The binder covers a surface formed by a β-strand near the target's C-terminus, the loop leading into it, and one face of a nearby helix. The target is a putative endonuclease from Alicyclobacillus, possibly a single domain of it, and the binder is a 94-residue minibinder. All structures and binding effects described here are computed, not measured.

Target sequence: MTATRKELGSLGESFVSTYLERCLGWRVIERNWRVRYGELDLLAENACELVAVEVKTRSFPVPGDPIEALRPVQIGRLVAALTAYAADTARWPVVALDVVAVTWRDGLVVGFRHERVYPV

Starting binder: GKVEAGFWIEDEEMIKLFKRLKNAKSKKEAKKILSEAIEYAKENVEKFGESFIKDLEKVRDGKVEEKEVKNYVPIPNAAGDIIFIPKLPYKGQQ

The two are predicted to dock like this:
Amino acid sequence: MTATRKELGSLGESFVSTYLERCLGWRVIERNWRVRYGELDLLAENACELVAVEVKTRSFPVPGDPIEALRPVQIGRLVAALTAYAADTARWPVVALDVVAVTWRDGLVVGFRHERVYPV
Amino acid sequence: GKVEAGFWIEDEEMIKLFKRLKNAKSKKEAKKILSEAIEYAKENVEKFGESFIKDLEKVRDGKVEEKEVKNYVPIPNAAGDIIFIPKLPYKGQQ
């Protein structure tokens, strides 16, 4: 039961990783990065940003807005983890948090939305 | 938050064509399927729009510029290639 949900989540993360690298030219640095005060689905960089990317995956598409809002507690945890990572390396002047919602139907992505959640 | 990118596809025939595209085993097969998708979109221009059709033609013909790739959605196919789908300004997206 839980393995199916983990497999779907992993497929979503793989698709989004491909999108970030091939479509946006970002470099994916980490996957499923865990720290004491938070965890990140994907961590990526572009020219001046360190971007945490949360991936939301569902398999029952309904036309309309596919983005589910992150709860404030989740945002706080993710920002804390991102800030700690950036502080340790001091490489990025900007940190950001994005959410990508992916809707699957019969093995095909039929819905896709990428949103910047944490303003920079 | 600000939307960086998005699309939705609800058309059943286009979904079938994209499933075939995902399962394409070669670039030649992918181009053939893209030509079919272009023909279908041209027969339904009121639904898909001229811009979408032109972008599909760019994908088929290998004319997508590197600067434009961010406006597309990748679909990995069975051959290990990436097929890019233009973002559709469909009602309910963006």

Every mutation is in the binder. Each mutant is compared with the template, meaning the best design so far, which at first is the starting binder.

## Trp8Pro/Glu10Ile

Predicted affinity is lower for Trp8Pro/Glu10Ile, so the template stays. Binder Trp8, in the first strand, rests against target Thr103 and Gly111, while binder Glu10, in a loop, has no lasting contact. The mutant cannot be placed reliably on the target. Proline removes the aromatic ring and suits strands poorly, a plausible cause, though the two mutations are not separated.

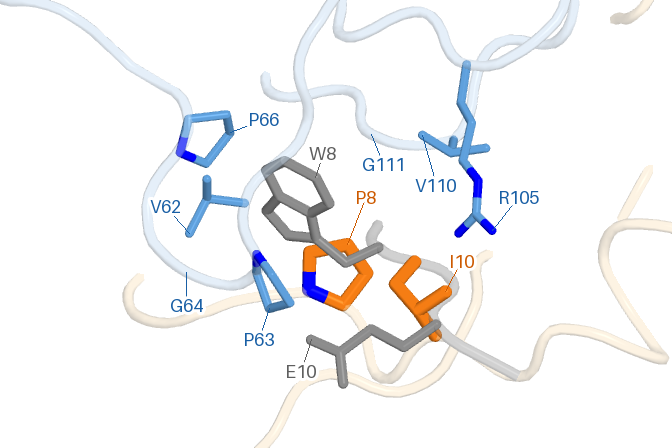
Trp8Pro/Glu10Ile laid onto the template's pose near target Gly64, Val110 and Gly111, with old side chains gray, new ones orange and target residues blue. The close-ups each come from a single predicted structure, whose polar contacts are dashed; the text counts only contacts that most of the models share.

## Phe7Lys/Lys70Met

Phe7Lys/Lys70Met is predicted to destabilize the complex and is dropped. In the template, Phe7 both lies against target Phe112 and pairs with its backbone, and the binder's loop residue Lys70 forms a backbone hydrogen bond with target Cys23. The mutant's binding mode is uncertain. A charge in place of a ring may be costly on this nonpolar patch, but either mutation could contribute.

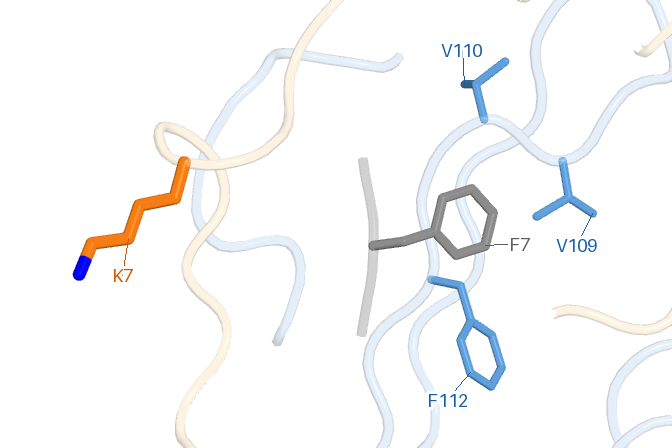
Phe7Lys overlaid on the template's pose, beside target Val109, Val110 and Phe112.

## Ile82Asp

Ile82Asp is predicted to be neutral and is not kept. Ile82, in the binder's third strand, leans on Arg22 of the target helix. Aspartate makes no steady contact there, although its charge complements arginine. Elsewhere, binder Phe7 gains contact with target Val109, so the lost packing may be either minor or compensated.

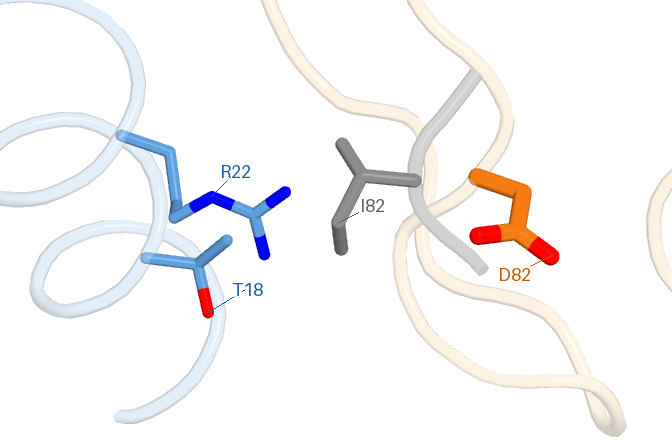
Ile82Asp with target Thr18 and Arg22.

## Ala5Trp/Pro74Leu

By the model, Ala5Trp/Pro74Leu is less likely to bind, and the template stands. Binder Ala5 pairs with the backbone of target His114, while binder Pro74 nestles against target Phe15, Thr18, Tyr19 and Cys23. No dependable structure emerges for the mutant complex. Both replacements are bulkier, so crowding at either site is a reasonable guess.

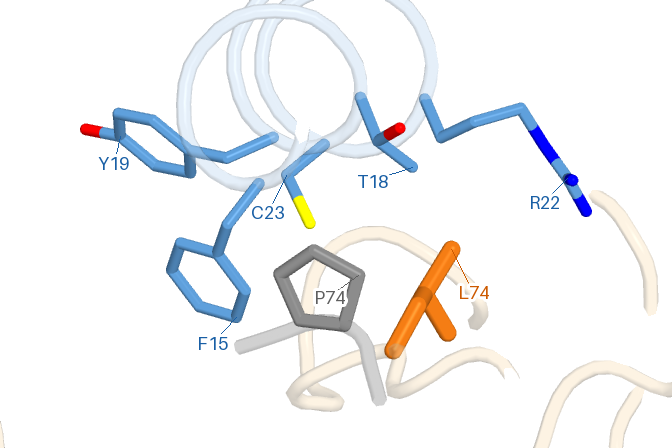
Pro74Leu among target Phe15, Thr18, Tyr19, Arg22 and Cys23.

## Phe7Ala/Val69Glu

Phe7Ala/Val69Glu is inferior by the score and is set aside. Alanine removes the ring that meets target Phe112, and glutamate puts a charge where the binder's loop residue Val69 touches target Cys23. Either could weaken nonpolar packing, but the mutant's placement is too uncertain to tell.

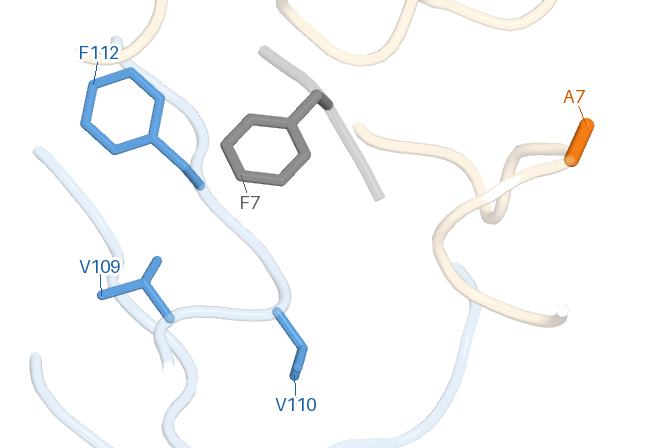
Phe7Ala superimposed on the template's pose, with target Val109, Val110 and Phe112.

## Lys22Glu

Predicted affinity is about the same with Lys22Glu, so lysine stays. Lys22, in the binder's first helix, touches target Gly107 and hydrogen-bonds to its backbone. Glutamate only grazes target Gly107 and Leu108. Other contacts may make up the difference: binder Lys19 now bonds to the backbone of target Asp106, and binder Phe7 reaches target Val109 and Gly111.

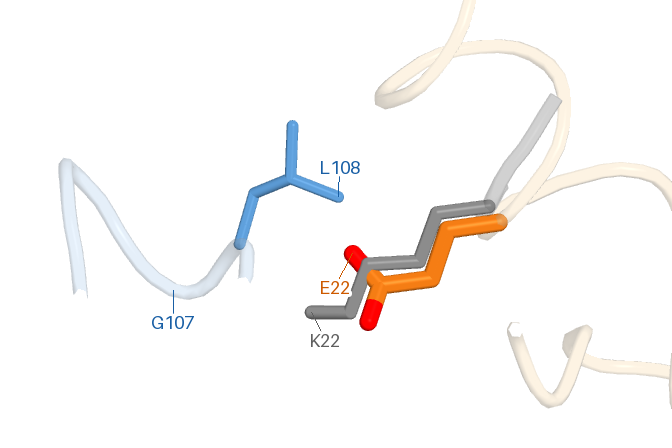
Lys22Glu beside target Gly107 and Leu108.

## Phe7Ser/Trp8Gln

Phe7Ser/Trp8Gln is predicted to be deleterious and is discarded. The binder's two neighboring rings, which cover target Phe112, Thr103 and Gly111, both become smaller polar groups, and the model finds no convincing arrangement. Serine and glutamine can still form backbone hydrogen bonds, which suggests that strand pairing here needs support from side-chain packing.

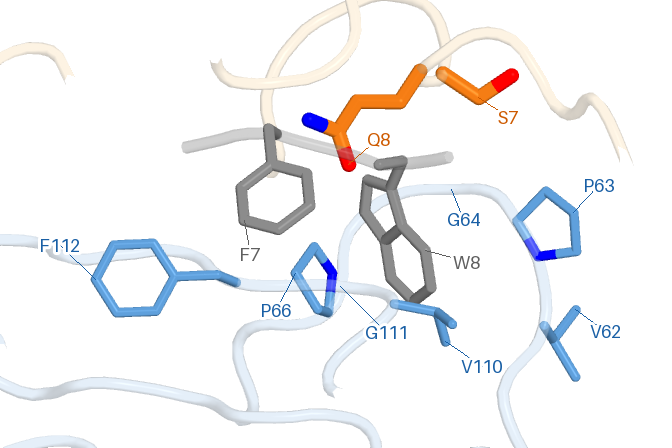
Phe7Ser/Trp8Gln laid onto the template's pose, near target Gly64, Val110, Gly111 and Phe112.

## Lys87Met

Lys87Met is predicted to stabilize the complex, and this mutant becomes the template. Lysine at this binder loop position has no persistent partner, whereas methionine settles against target Phe112. Its flexible, uncharged side chain suits an aromatic surface, so the gain probably comes from added nonpolar contact.

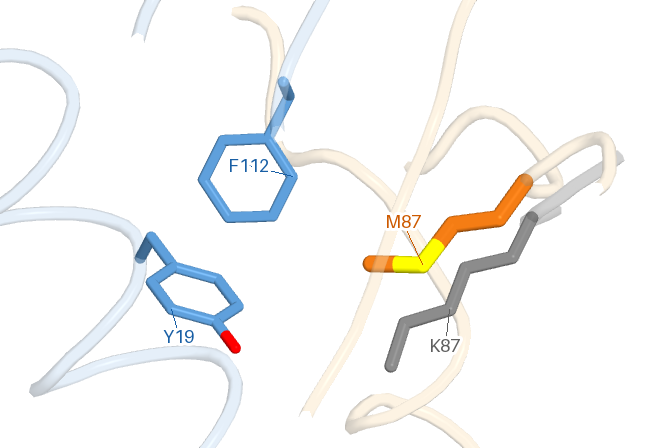
Lys87Met with target Tyr19 and Phe112.

## Val3Glu/Lys70Met

Predicted affinity is far lower for Val3Glu/Lys70Met, which is not retained. In this template, binder Val3 lies against target Glu115, so a glutamate could bring like charges together. Binder Lys70 bonds to target Cys23 through its backbone, as methionine could in principle. However, both mutants containing Lys70Met score lower and lack a reliable pose, so the loss cannot be assigned to Val3Glu alone.

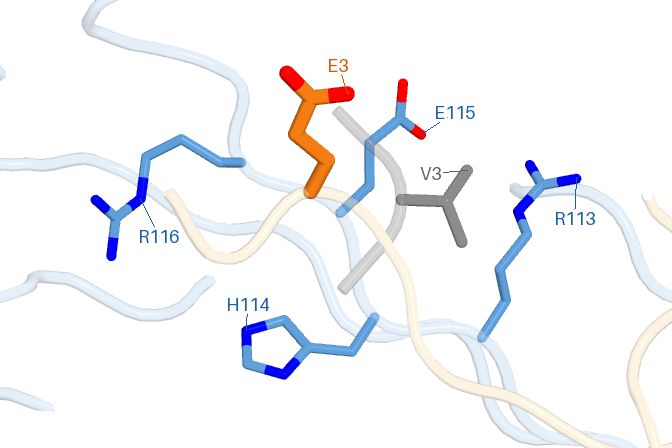
Val3Glu near target Arg113, His114, Glu115 and Arg116.

## Ile9Leu

Ile9Leu is level with the template by the score and is not adopted here. Leucine keeps the first strand's backbone hydrogen bond to target Val110 but loses isoleucine's packing against that residue. Binder Tyr90 gains a hydrogen bond to target Arg113, which may offset the loss.

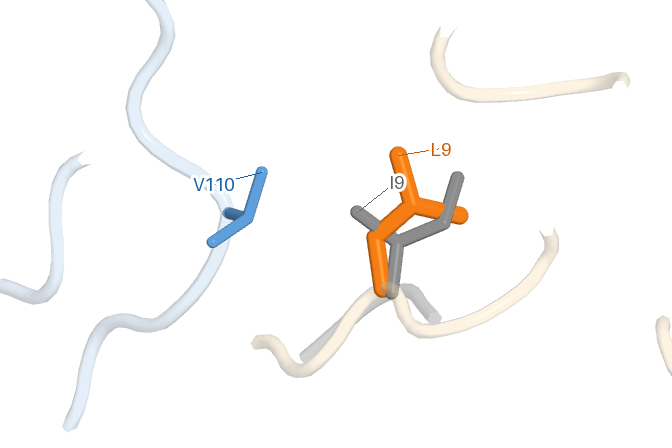
Ile9Leu beside target Val110.

## Met87Glu

Met87Glu makes binding less likely, by the model, so methionine stays. The contact with target Phe112 disappears, and glutamate finds no steady replacement. Side chains of both charges now rank below methionine, which points to a preference for nonpolar packing at this position.

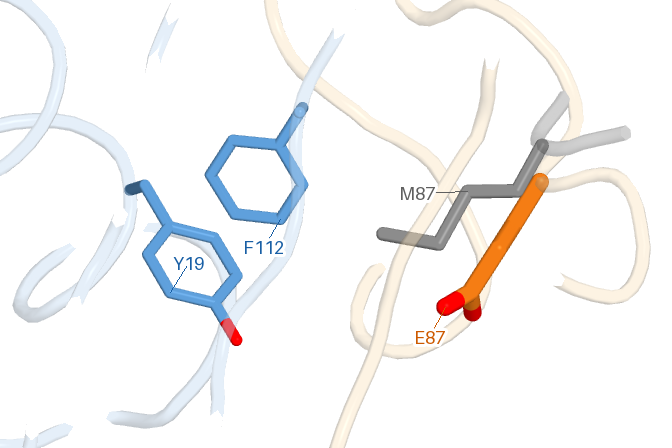
Met87Glu with target Tyr19 and Phe112.

## Glu4Leu/Val69Leu

Glu4Leu/Val69Leu is predicted to be beneficial, and both mutations join Met87 in the template. Binder Leu4, like the glutamate before it, pairs with the backbone of target His114 and lies against target His114 and Arg116. Binder Leu69 touches target Cys23, as valine does. Leucine may fill either site more snugly, but the unchanged partners do not explain the gain or show which mutation supplies it.

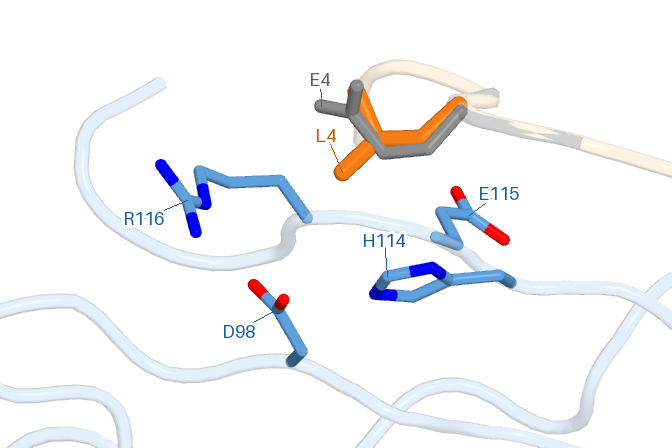
Glu4Leu with target Asp98, His114, Glu115 and Arg116.

## Ile9Leu/Val73Met

Ile9Leu/Val73Met is superior by the score and becomes the template. In the binder's second strand, Val73 touches target Phe15, while the longer methionine also reaches target Val109, spanning helix and strand. Binder Leu9 again keeps only its backbone bond to target Val110. Binder Ile15 gains contact with target Arg105, and binder Phe7 loses its packing against target Gly111 and Phe112. Since Ile9Leu alone is predicted to be neutral on an earlier template, Val73Met is the likelier source of the gain.

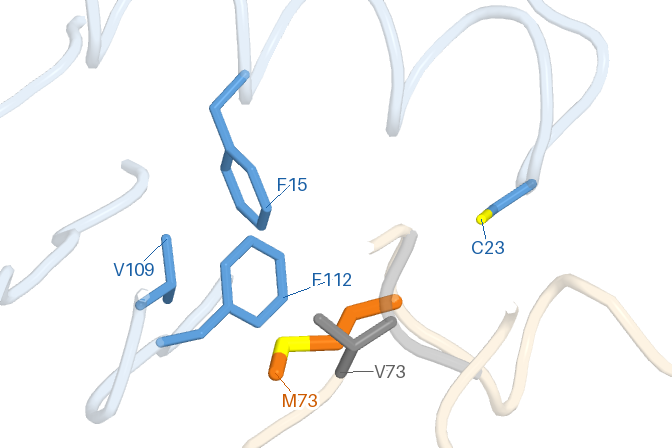
Val73Met among target Phe15, Cys23, Val109 and Phe112.

## Lys2Glu/Lys19Arg

Lys2Glu/Lys19Arg leaves predicted affinity essentially unchanged, and neither mutation is kept. Binder position 2 pairs with target Arg116 through the backbone, a bond that survives the charge reversal. Binder Arg19 loses lysine's packing against target Asp106 but keeps the salt bridge to it, and remains near the like-charged target Arg105. Preserving these polar interactions probably explains the tolerance.

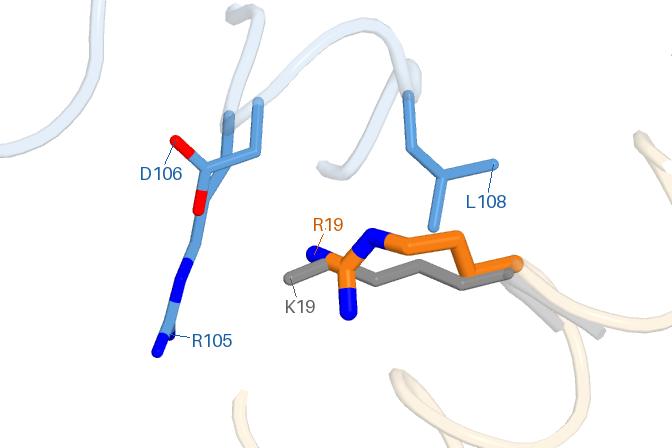
Lys19Arg near target Arg105, Asp106 and Leu108.

## Phe7Ala/Leu69Val

Phe7Ala/Leu69Val is predicted to destabilize the complex greatly, so the template holds. Binder Phe7 now rests on target Val110 while still pairing with the backbone of target Phe112, and binder Leu69 meets target Cys23. The mutant shrinks both side chains and has no trustworthy pose. Every replacement of Phe7 accompanies a predicted loss, suggesting that the ring matters, although it is never mutated alone.

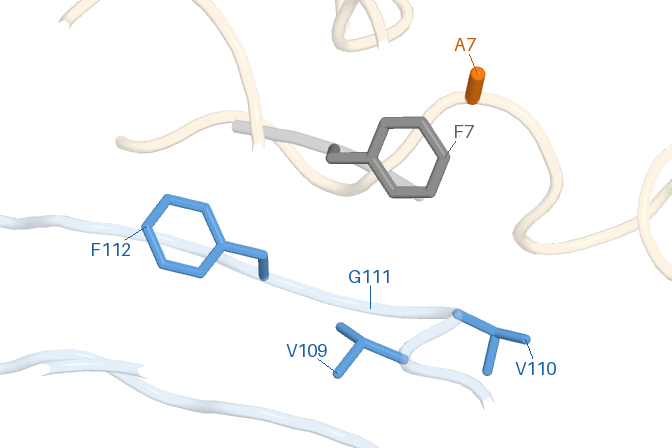
Phe7Ala overlaid on the template's pose, beside target Val109, Val110, Gly111 and Phe112.

## Trp8Val/Tyr72Asn

By the model, Trp8Val/Tyr72Asn is far less likely to bind, and it is dropped. Binder Trp8 spreads over target Gly64, Thr103 and Gly111, whereas valine merely brushes target Val110. Binder position 72 only skims the target helix, before and after. Among other shifts, hydrogen bonds from binder Gly1 to target Glu115 and from binder Lys22 to target Gly107 disappear. Glycines leave backbone exposed for a broad ring to cover, so losing tryptophan is a plausible cause, though Tyr72Asn may contribute.

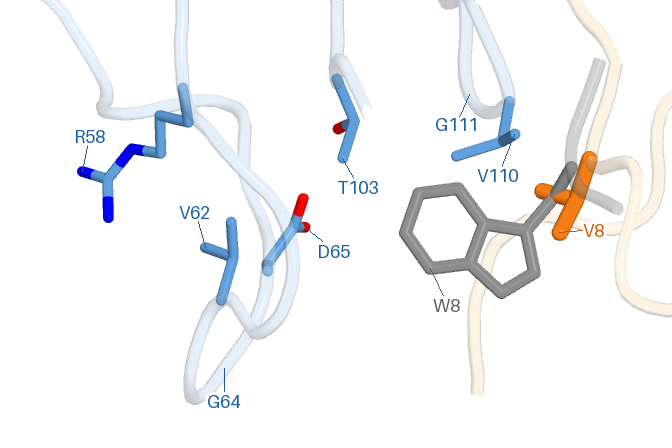
Trp8Val with target Gly64, Thr103, Val110 and Gly111.

## Trp8Glu/Ile82Tyr

Trp8Glu/Ile82Tyr has lower predicted affinity and is not carried forward. Glutamate gives up tryptophan's packing for glancing contact with target Val110 and Gly111, and binder Ile15 loses touch with target Arg105. Binder Tyr82 trades contact with target Arg22 for packing and a hydrogen bond with target Thr18. Any benefit from tyrosine seems outweighed by the missing tryptophan, but the effects are not isolated.

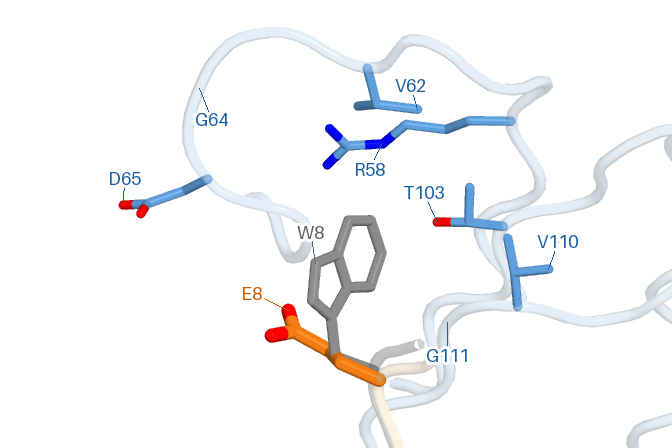
Trp8Glu with target Gly64, Thr103, Val110 and Gly111.

## The final design and what the target favors

The best design is the template reached with Ile9Leu/Val73Met. It differs from the start by Glu4Leu/Ile9Leu/Val69Leu/Val73Met/Lys87Met, is far superior to it by the score, and has a confidently predicted interface.

Final binder: GKVLAGFWLEDEEMIKLFKRLKNAKSKKEAKKILSEAIEYAKENVEKFGESFIKDLEKVRDGKVEEKELKNYMPIPNAAGDIIFIPMLPYKGQQ

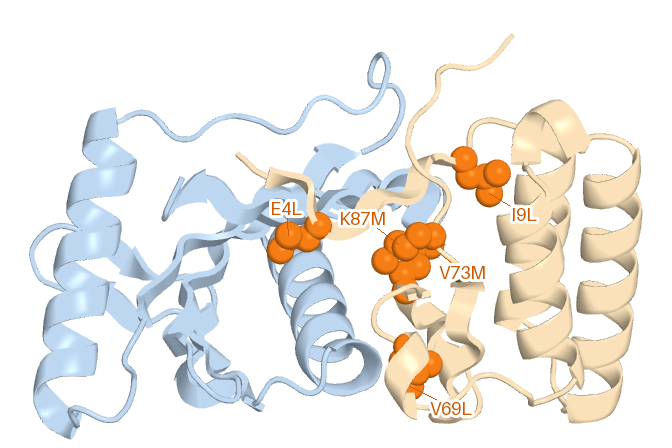
The final complex, with the target pale blue, the binder pale orange and side chains that differ from the start as orange spheres.

The predictions favor a binder strand that pairs with the target backbone at Val110, Phe112, His114 and Arg116, supported by large aromatic side chains at binder positions 7 and 8. Against the target helix, they favor a nonpolar surface that includes binder Pro74 and a long side chain at 73 reaching both target Phe15 and Val109. The clearest single preference is for methionine at binder position 87, against target Phe112. Leucines at binder positions 4 and 69 are favored as a pair.

Binder positions 2, 22 and 82 appear more tolerant, as do conservative swaps at 9 and 19, where lysine or arginine at the latter keeps the salt bridge to target Asp106. The predictions argue against a charge at binder position 87 and against small or polar replacements at 7 and 8. More tentatively, they disfavor glutamate at binder positions 3 and 69, methionine at 70, and extra bulk at 5 and 74.